Side-chain replacements in an antibody Fv against nitrogen regulatory protein P-II

The site on nitrogen regulatory protein P-II from Pseudomonadota posed a mixed chemical problem. Its helices placed small nonpolar side chains beside acidic and basic ones, and the neighbouring loops were rich in arginine. An antibody covering such a surface has to make up for the water it strips from those charges. All structures and binding outcomes here were computed, and none was measured.

Target sequence: MKEIKAFIHRNRVADVVHALRAAGFNNISVVDVKGMLKALDSREEQYSIEIGEKVIAEAKLELVCAADQVDLAVEVIRKNARTGRRHAGSIYVTGIDAAFPIDG

Starting Fv: VH: QVQLQQSGPRLVRPSQTLSLTCAISGDSGKPLIVELSWIRQSPSRGLEWLGRTELLGKPINDYAVSVKSRITVNPDTSRNQFTLQLNSVTPEDTALYYCAREEYYRPFEKNFYWGQGTLVTVSS VL: QSALTQPASVSGSPGQSITISCTGTSSDVEDFYYVSWYQQHPDKAPKVLLYDDSKRASGVSSRFSGSKSGNTASLTISGLQAEDQADYHCSSETSDGQWVFGGGTKLTVL

Predicted structure:
Amino acid sequence: MKEIKAFIHRNRVADVVHALRAAGFNNISVVDVKGMLKALDSREEQYSIEIGEKVIAEAKLELVCAADQVDLAVEVIRKNARTGRRHAGSIYVTGIDAAFPIDG
Amino acid sequence: QVQLQQSGPRLVRPSQTLSLTCAISGDSGKPLIVELSWIRQSPSRGLEWLGRTELLGKPINDYAVSVKSRITVNPDTSRNQFTLQLNSVTPEDTALYYCAREEYYRPFEKNFYWGQGTLVTVSS
Amino acid sequence: QSALTQPASVSGSPGQSITISCTGTSSDVEDFYYVSWYQQHPDKAPKVLLYDDSKRASGVSSRFSGSKSGNTASLTISGLQAEDQADYHCSSETSDGQWVFGGGTKLTVL
């Protein structure tokens, strides 16, 4: 089992989620974040009074999949999260040591 | 080696529906994503993208704004082909029509295939 | 969305380098996404040379290179050969997912 984390522009979330679901990835979590990393295009930077710094409105997508599906998930995210700029986000893949369902 | 073979009428009357078929044959690798497109070329407009279908578990279609109200692109994976339907044609739709297949492999690796082209004339 | 502008023609001698430009409108700064370049010989389908601004398609000679700065993309052909005589097209994706092509450039090898 692998975890995939993607930090993408907020305006790309709908298209990325749509494509991931079309590809069969249905357990997707999305969190709105205020990005301070230079990995994303600074042209969308805005000042955040809450943080006291310039930030970019971005989203963090998370999904878990079998290891043999990682390449597909990564390529679907990359294809659909692109903004045409030098840096449109980042994708991280990590191993999962254990997973426990919460029955209820 | 993937090959695209186009078929369909070469003469269509104004107001009718233009239908073209693109058959896909040969040995493909195991691409992660396949994208199928229609592009046309004319002296007055040059190359013009018309639409695409992205073959995921559930296909996703996108169409050019200029033809969106008149176009349908339909994949038929059981016959290894896909079609273009363009409704209500006018002489301005006269063009050389191409189908194209784009294969996505590992990140940043793509293969590209184009059909031979079909010249379609729209006239009475 | 704005058209892509290419020069109508360029020429060069064998062994020289030439550059073909592809420019989006300045009023649409940053609408100029991921450029592809195509070579088209007479009566043939276009062939993809470059995609994603500068990546060469499989089997394309390293004599073909691409770059993009601001709203202008460039295709450079080094070591010109007679078989490079063809039409060259650029394309780009707009922010709303549309693909647009430039008007094409006829390259003559003298």
């Amino acid at each position: 089992m692998k975890e995939i984390k993607a930090f993408i522009h907020r305006n790309r979330v709908a298209d990325v989620v749509h494509a991931l679901r079309a590809a069969g990835f249905n357990n997707i979590s999305v969190v709105d974040v205020k990005g301070m990393l230079k990995a994303l295009d600074s042209r969308e930077e805005q000042y955040s009074i809450e943080i006291g710094e310039k930030v970019i409105a971005e989203a963090k997508l998370e999904l878990v999949c079998a290891a043999d599906q990682v390449d597909l998930a990564v390529e679907v995210i990359r294809k659909n999260a692109r903004t045409g700029r030098r840096h449109a986000g980042s994708i991280y893949v990590t191993g999962i040591d254990a997973a426990f369902p919460i029955d209820g | 080696q993937v090959q695209l073979q186009q078929s369909g009428p070469r003469l269509v009357r104004p107001s009718q529906t233009l239908s073209l078929t693109c058959a896909i044959s040969g040995d493909s690798g195991k691409p992660l994503i396949v994208e199928l497109s229609w592009i046309r070329q004319s002296p007055s407009r040059g190359l013009e993208w018309l639409g695409r279908t992205e073959l995921l578990g559930k296909p996703i279609n996108d169409y050019a704004v200029s033809v969106k109200s008149r176009i349908t692109v339909n994949p038929d994976t059981s016959r290894n082909q896909f079609t273009l339907q363009l409704n209500s044609v006018t002489p301005e739709d006269t063009a050389l029509y191409y189908c194209a297949r784009e294969e996505y492999y590992r990140p940043f690796e793509k293969n590209f295939y184009w059909g031979q082209g079909t010249l379609v004339t729209v006239s009475s | 969305q704005s058209a892509l502008t290419q020069p109508a023609s360029v020429s060069g001698s064998p062994g020289q380098s030439i550059t073909i430009s592809c420019t989006g409108t300045s009023s649409d700064v940053e609408d100029f996404y991921y450029v592809s370049w195509y070579q088209q010989h007479p009566d043939k389908a276009p062939k993809v040379l470059l995609y994603d601004d500068s990546k060469r398609a499989s089997g394309v000679s390293s004599r073909f290179s691409g770059s993009k700065s601001g709203n202008t993309a460039s295709l450079t052909i080094s070591g010109l050969q007679a078989e490079d005589q063809a039409d060259y097209h650029c394309s780009s994706e707009t922010s709303d997912g549309q693909w647009v092509f430039g008007g094409g450039t006829k390259l003559t090898v003298l």

Numbering ran sequentially along each chain. Each step was compared with the parent sequence, meaning the best design up to that point.

Step 1, heavy-chain p.Glu54Leu/p.Phe108Gly, gave a large predicted loss. In the parent sequence, heavy-chain Glu54 in CDR-H2 formed a salt bridge with target Lys79, and Phe108 in CDR-H3 lay against target Arg78. The variant could not be placed reliably on the target. A charge and an aromatic ring had gone together, so neither could be blamed alone.

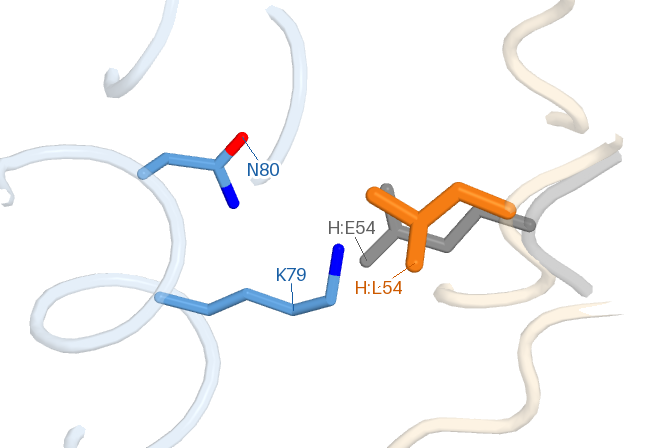
Heavy-chain p.Glu54Leu is overlaid on the parent pose near target Lys79 and Asn80, with the old side chain gray, the new one orange and target residues blue. These views use one predicted model apiece and draw its polar contacts as dashes; the description keeps to bonds found in a majority of the models.

In step 2, heavy-chain p.Gly57Leu/p.Lys58Leu with light-chain p.Asp52Tyr sent computed binding sharply down. Both heavy-chain positions had made backbone hydrogen bonds with target Ala22, while light-chain Asp52 had paired with target Arg82. Tyrosine could not supply that negative charge, but without a dependable model of the complex the cause remained open.

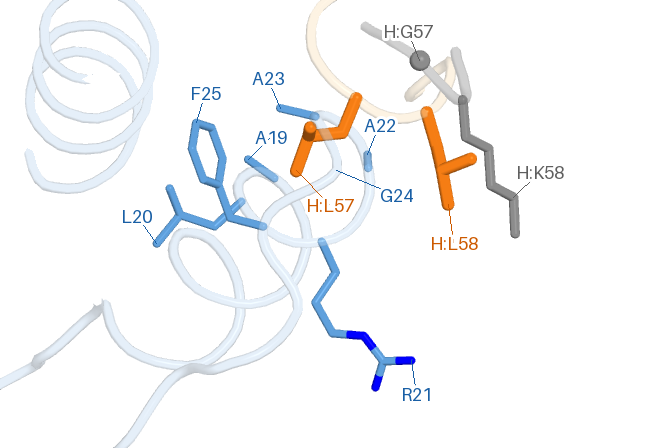
Heavy-chain p.Gly57Leu/p.Lys58Leu is overlaid on the parent pose beside target Ala19 through Phe25.

Step 3 combined heavy-chain p.Glu35Asp with light-chain p.Tyr33Asn/p.Tyr34Trp, and predicted affinity decreased. Heavy-chain Glu35 had bridged to target Lys79, and the light-chain tyrosines had covered the target loop from Arg82 to Gly84, with Tyr33 hydrogen-bonded to its backbone. A shorter acid might have reached the lysine less easily, although the variant's placement was too uncertain to tell.

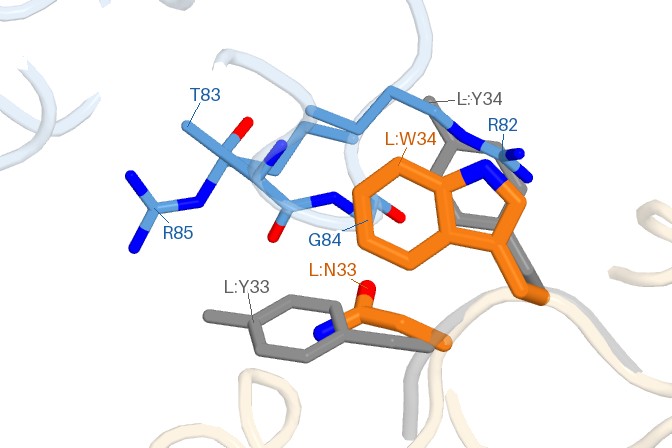
Light-chain p.Tyr33Asn/p.Tyr34Trp is overlaid on the parent pose beside target Arg82 through Arg85.

Step 4, heavy-chain p.Gly57Gln/p.Phe108Gly, produced a predicted gain. Heavy-chain Gln57 kept the backbone bond to target Ala22 and added contact with Ala23. Heavy-chain Gly108 gave up packing against target Arg78 for a backbone hydrogen bond to Glu75, while heavy-chain Leu56 lost contact with target Ala19. Either the added packing or a closer approach of the CDR-H3 backbone could have helped. Both replacements were carried forward, including the glycine that had been part of the loss in step 1.

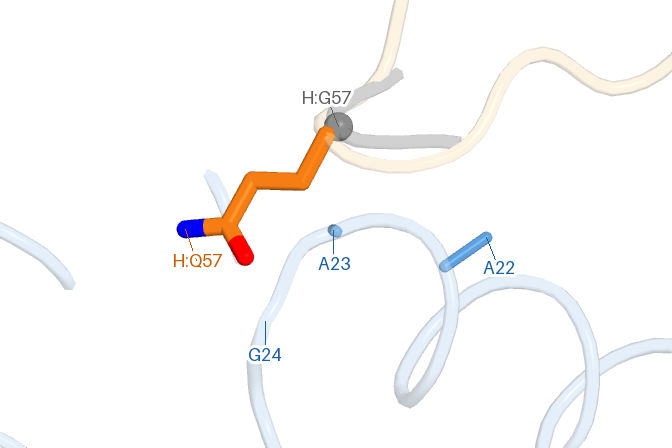
Heavy-chain p.Gly57Gln is shown with target Ala22, Ala23 and Gly24.

With light-chain p.Gly97Lys in step 5, predicted affinity increased. The glycine in CDR-L3 had made no lasting contact, whereas the lysine hydrogen-bonded to target Asn80. This lone replacement probably helped by extending a long, positively charged donor to polar groups that had been out of reach. It entered the parent sequence.

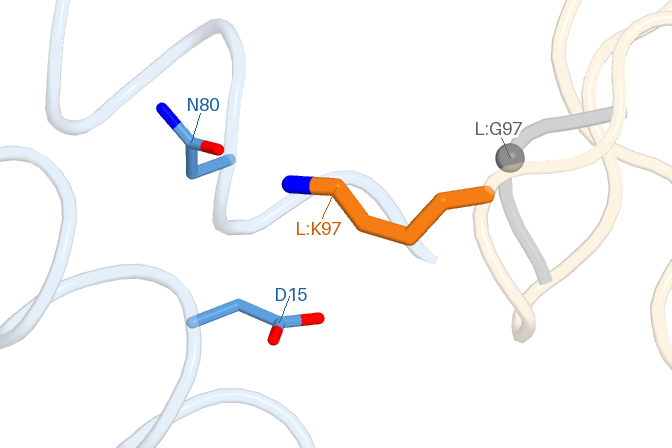
Light-chain p.Gly97Lys is shown with target Asp15 and Asn80.

The step 6 variant, heavy-chain p.Ile60Val, was expected to be a weaker binder. Isoleucine had rested on target His18, Ala19 and Ala22, but valine only grazed His18 and Ala22. Against such small helix residues, one carbon less apparently left the side chain too short to pack well. Added contact between light-chain Tyr33 and target Gly84 did not make up the difference.

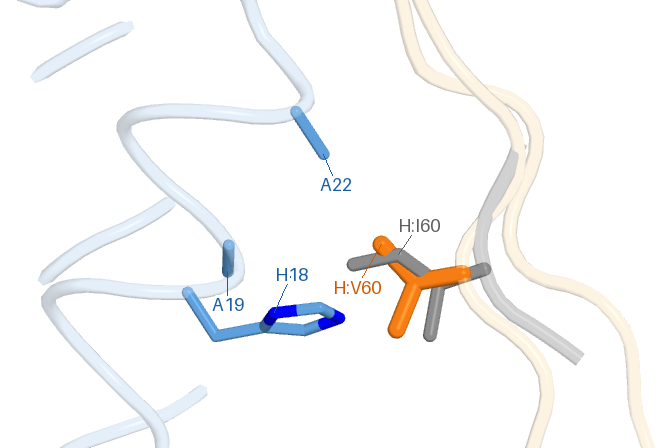
Heavy-chain p.Ile60Val is shown with target His18, Ala19 and Ala22.

Step 7 introduced heavy-chain p.Ile33Thr/p.Leu56Lys, and computed binding fell steeply. Heavy-chain Ile33 had sat against target Leu72, Glu75 and Val76, and heavy-chain Leu56 against target Ala22 and Ala23. No trustworthy bound arrangement emerged. Placing a hydroxyl and a charge over largely nonpolar surface was a plausible cause, though their effects were not separated.

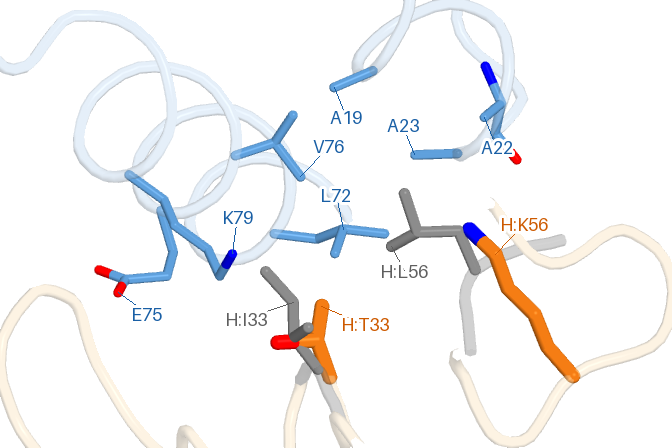
Heavy-chain p.Ile33Thr/p.Leu56Lys is overlaid on the parent pose near target Ala22, Ala23, Leu72, Glu75 and Val76.

In step 8, heavy-chain p.Ile60Val with light-chain p.Tyr33Phe/p.Lys97Glu brought a large predicted loss. The valine again made only marginal contact, and light-chain Phe33 brushed target Gly84 where tyrosine had leaned on Thr83. Light-chain Glu97 lost the bond to target Asn80 and paired with Arg12, but also sat near the negative charge of target Asp15. That repulsion may have added to the cost already seen for the valine.

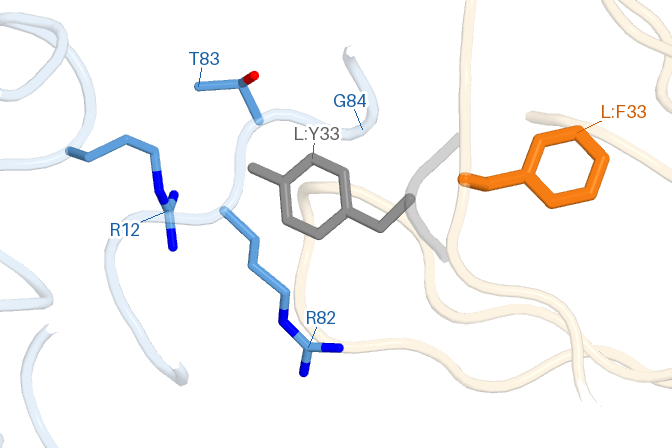
Light-chain p.Tyr33Phe is shown with target Arg12, Arg82, Thr83 and Gly84.

Step 9 paired heavy-chain p.Gly108Glu with light-chain p.Lys97Val, and computed binding went down. Heavy-chain Glu108 lost the backbone bond to target Glu75 and scarcely reached Arg78, forming no salt bridge. Light-chain Val97 could not replace the lysine's bond to target Asn80. Either missing polar contact could have accounted for the result.

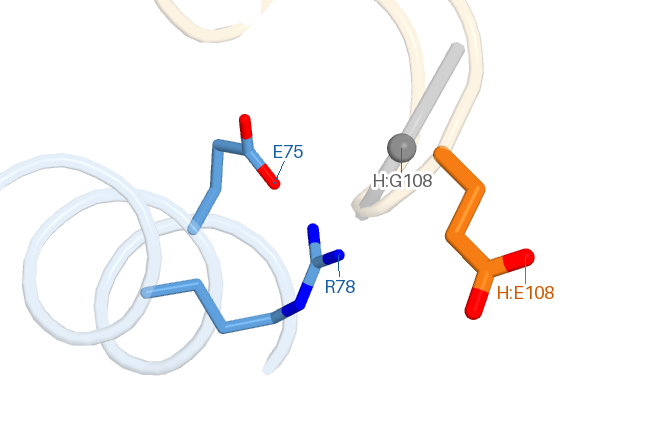
Heavy-chain p.Gly108Glu is shown with target Glu75 and Arg78.

Light-chain p.Tyr33Asn/p.Tyr34Glu, in step 10, left predicted affinity about the same. In place of the tyrosines' packing, light-chain Asn33 met target Arg82 and bonded to the Gly84 backbone, while light-chain Glu34 formed a salt bridge with target Arg82. Nearby CDR-L1 residues gained packing, and heavy-chain Pro107 lost contact with target Arg78. Polar contacts seemed to substitute evenly for aromatic ones, and the parent sequence was retained.

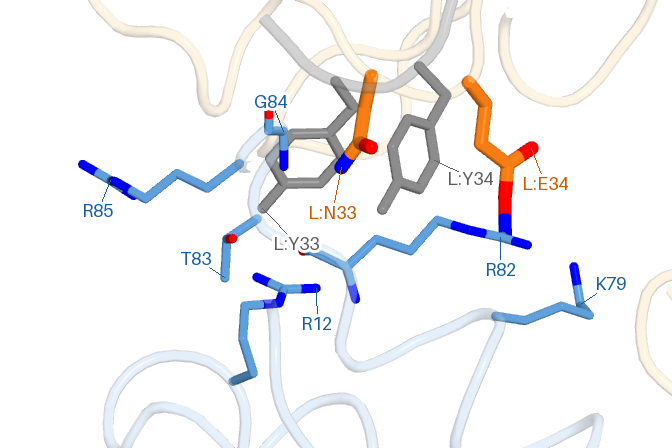
Light-chain p.Tyr33Asn/p.Tyr34Glu is shown with target Arg82 through Arg85.

Step 11, light-chain p.Phe32His/p.Ser95Tyr, made no appreciable difference to computed binding. Light-chain position 32 stayed at the fringe of the interface with either ring. Light-chain Tyr95 lay against target Asn11 and Arg12 and bonded to the Asn11 backbone, where serine had only skimmed Arg12. The richer contacts did not explain the flat outcome, and neither replacement was kept.

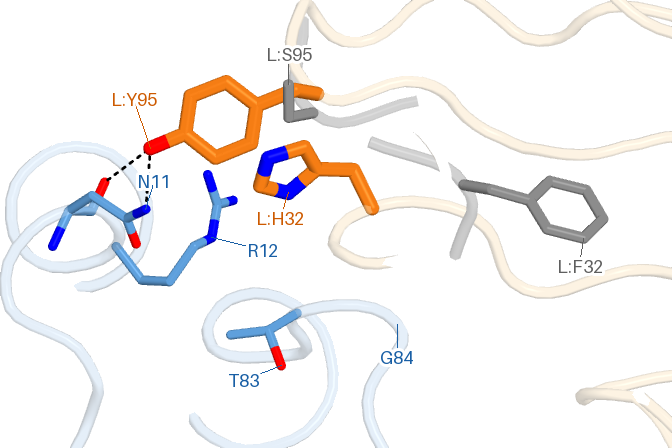
Light-chain p.Phe32His/p.Ser95Tyr is shown with target Asn11, Arg12, Thr83 and Gly84.

After light-chain p.Asp52Gly in step 12, predicted affinity was essentially unchanged. The aspartate's salt bridge to target Arg82 disappeared, but light-chain Glu93 formed one with the same arginine. One acid had probably stood in for another. The parent sequence kept its aspartate.

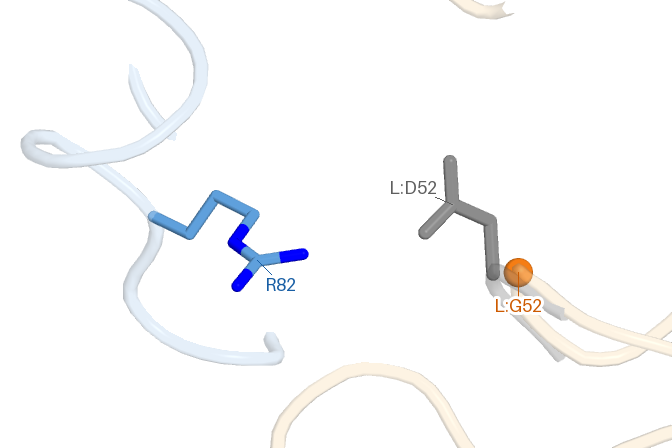
Light-chain p.Asp52Gly is shown with target Arg82.

Step 13, heavy-chain p.Glu35Gln/p.Gln57Thr, resulted in a predicted loss. Neutral Gln35 in the heavy chain hardly met target Lys79, where glutamate had provided both packing and a salt bridge. Heavy-chain Thr57 preserved the backbone bond to target Ala22 but no longer covered Ala23. The lost charge pairing, the shorter reach or both may have been responsible.

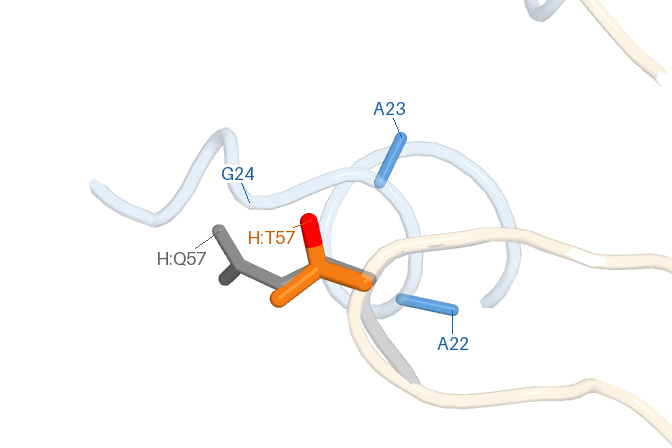
Heavy-chain p.Gln57Thr is shown with target Ala22, Ala23 and Gly24.

With heavy-chain p.Glu54Gln/p.Leu56Phe/p.Lys110Gln in step 14, computed binding stayed roughly level. Heavy-chain Gln54 held target Lys79 by a hydrogen bond instead of a salt bridge, and the new phenylalanine extended leucine's packing to target Val76. Heavy-chain Gln110 removed a positive charge near target Arg82, while heavy-chain Tyr104 lost contact with target Glu75. These effects may have been small or may have cancelled, and nothing was carried forward.

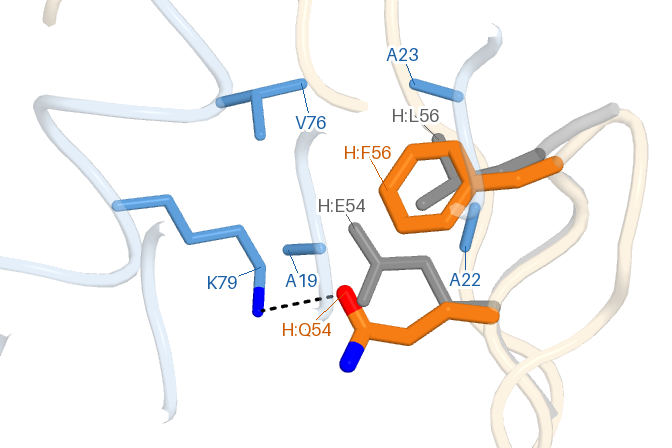
Heavy-chain p.Glu54Gln/p.Leu56Phe is shown with target Ala22, Ala23, Val76 and Lys79.

Step 15 joined heavy-chain p.Glu54Leu/p.Pro107Gly to light-chain p.Ser95Gly, and the variant was expected to be a stronger binder. Heavy-chain Leu54 replaced the salt bridge to target Lys79 with packing, and heavy-chain Ile33 also settled against that lysine. Heavy-chain Gly107 exchanged proline's contacts with target Val74 and Arg78 for a backbone bond to Glu75, perhaps because glycine is flexible and has the amide hydrogen that proline lacks. Light-chain Gly95 gave up only a faint contact with target Arg12.

All three were carried forward, with no way to divide the credit. The parent sequence now held both replacements from step 1, suggesting that their effect depended on the surrounding sequence.

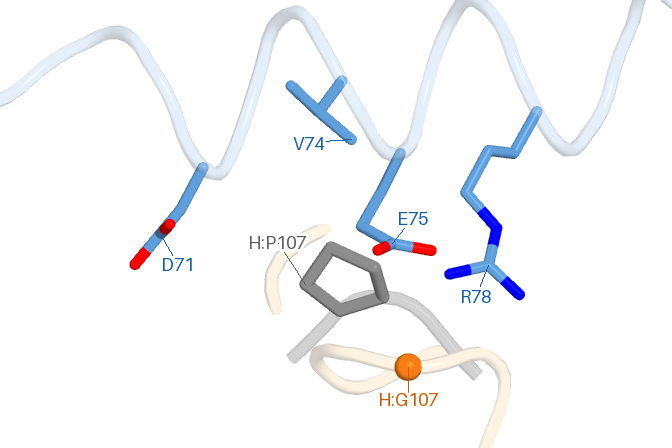
Heavy-chain p.Pro107Gly is shown with target Asp71, Val74, Glu75 and Arg78.

In step 16, heavy-chain p.Leu54His/p.Glu102Asp/p.Tyr104Leu lowered predicted affinity. Heavy-chain Leu54 and Tyr104 had both pressed against target Lys79, which their replacements only grazed. Neither acid at heavy-chain position 102 made a lasting contact, and light-chain Glu30 lost its salt bridge to target Arg43. Looser packing around the lysine was a likely contributor.

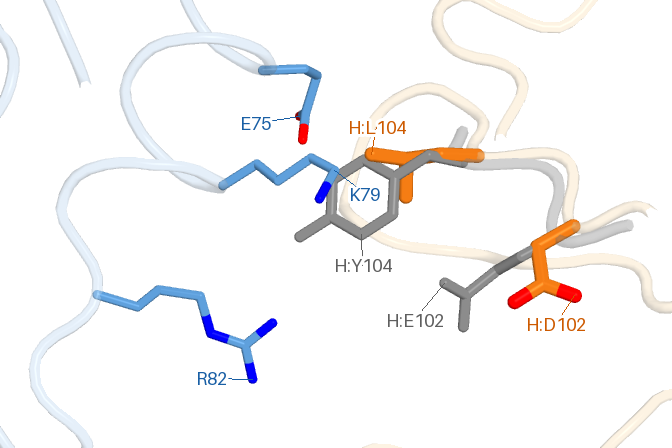
Heavy-chain p.Glu102Asp/p.Tyr104Leu is shown with target Glu75, Lys79 and Arg82.

Step 17 combined heavy-chain p.Tyr104Arg/p.Arg106Lys with light-chain p.Tyr34Phe, and computed binding went up. Heavy-chain Arg104 maintained packing against target Lys79 and added a salt bridge to Glu75, despite lying near Arg78. Heavy-chain Lys106 preserved the pairing with target Asp71, and light-chain Phe34 still covered target Arg82 and Gly84 without tyrosine's hydrogen bond to Arg82.

Elsewhere, heavy-chain Glu102 gained a salt bridge to target Lys79 and heavy-chain Gly107 a backbone bond to target Arg78, while light-chain Glu30 parted from target Arg43. Better charge matching along the helix may have driven the gain, although no replacement was isolated. All three were kept.

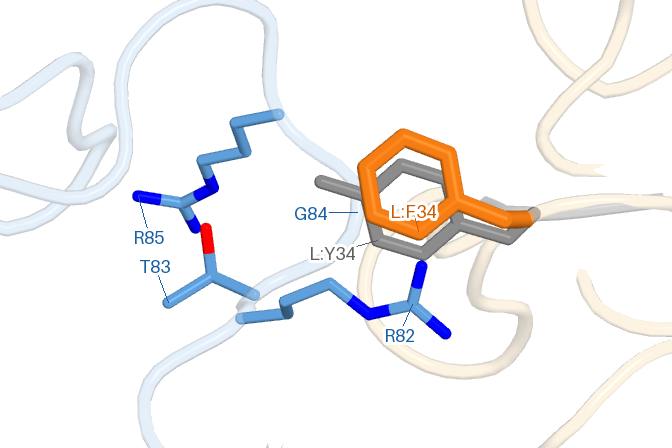
Light-chain p.Tyr34Phe is shown with target Arg82 through Arg85.

The step 17 variant was the best overall, with a confidently modelled interface and a large predicted gain over the start.

Final Fv: VH: QVQLQQSGPRLVRPSQTLSLTCAISGDSGKPLIVELSWIRQSPSRGLEWLGRTLLLQKPINDYAVSVKSRITVNPDTSRNQFTLQLNSVTPEDTALYYCAREERYKGGEKNFYWGQGTLVTVSS VL: QSALTQPASVSGSPGQSITISCTGTSSDVEDFYFVSWYQQHPDKAPKVLLYDDSKRASGVSSRFSGSKSGNTASLTISGLQAEDQADYHCSSETGDKQWVFGGGTKLTVL

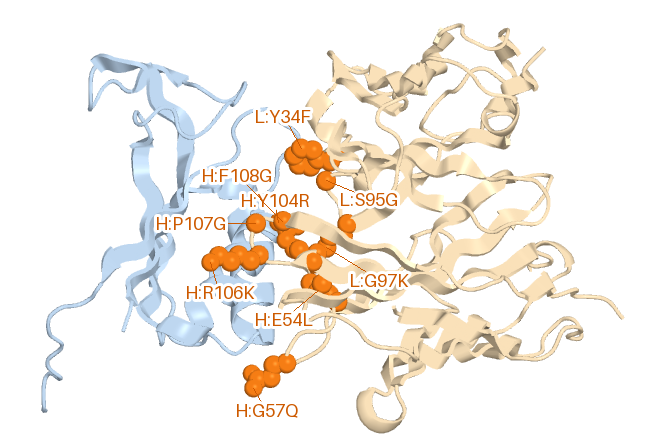
The whole final complex is shown with the target pale blue, the binder pale orange and side chains that differ from the start as orange spheres.

Overall, the predictions favored a binder that enclosed target Lys79, with packing from heavy-chain Ile33, Leu54 and Arg104 and negative charge from heavy-chain Glu35 and Glu102. Basic side chains at heavy-chain positions 104 and 106 met target Glu75 and Asp71, and glycines at heavy-chain positions 107 and 108 offered backbone hydrogen bonds to the same helix. The alanine-rich target helix was best served by large nonpolar side chains at heavy-chain positions 56 and 60, with backbone bonds from heavy-chain Gln57 and Lys58.

In the light chain, the predictions favored lysine at position 97, which reached target Asn80 at first and paired with Asp15 in the final model. The target loop around Arg82 was more tolerant, accepting either aromatic packing or suitable polar partners at light-chain positions 33 and 34, with an acid nearby.

The changes to avoid, on these predictions, were shortening heavy-chain Ile60, making heavy-chain positions 33 and 56 polar, shortening or neutralizing heavy-chain Glu35, loosening the packing around target Lys79, and replacing light-chain Lys97 with an acidic or small side chain. Only the preferences for heavy-chain Ile60 and light-chain Lys97 rested on single replacements, and the others were inferred from combinations.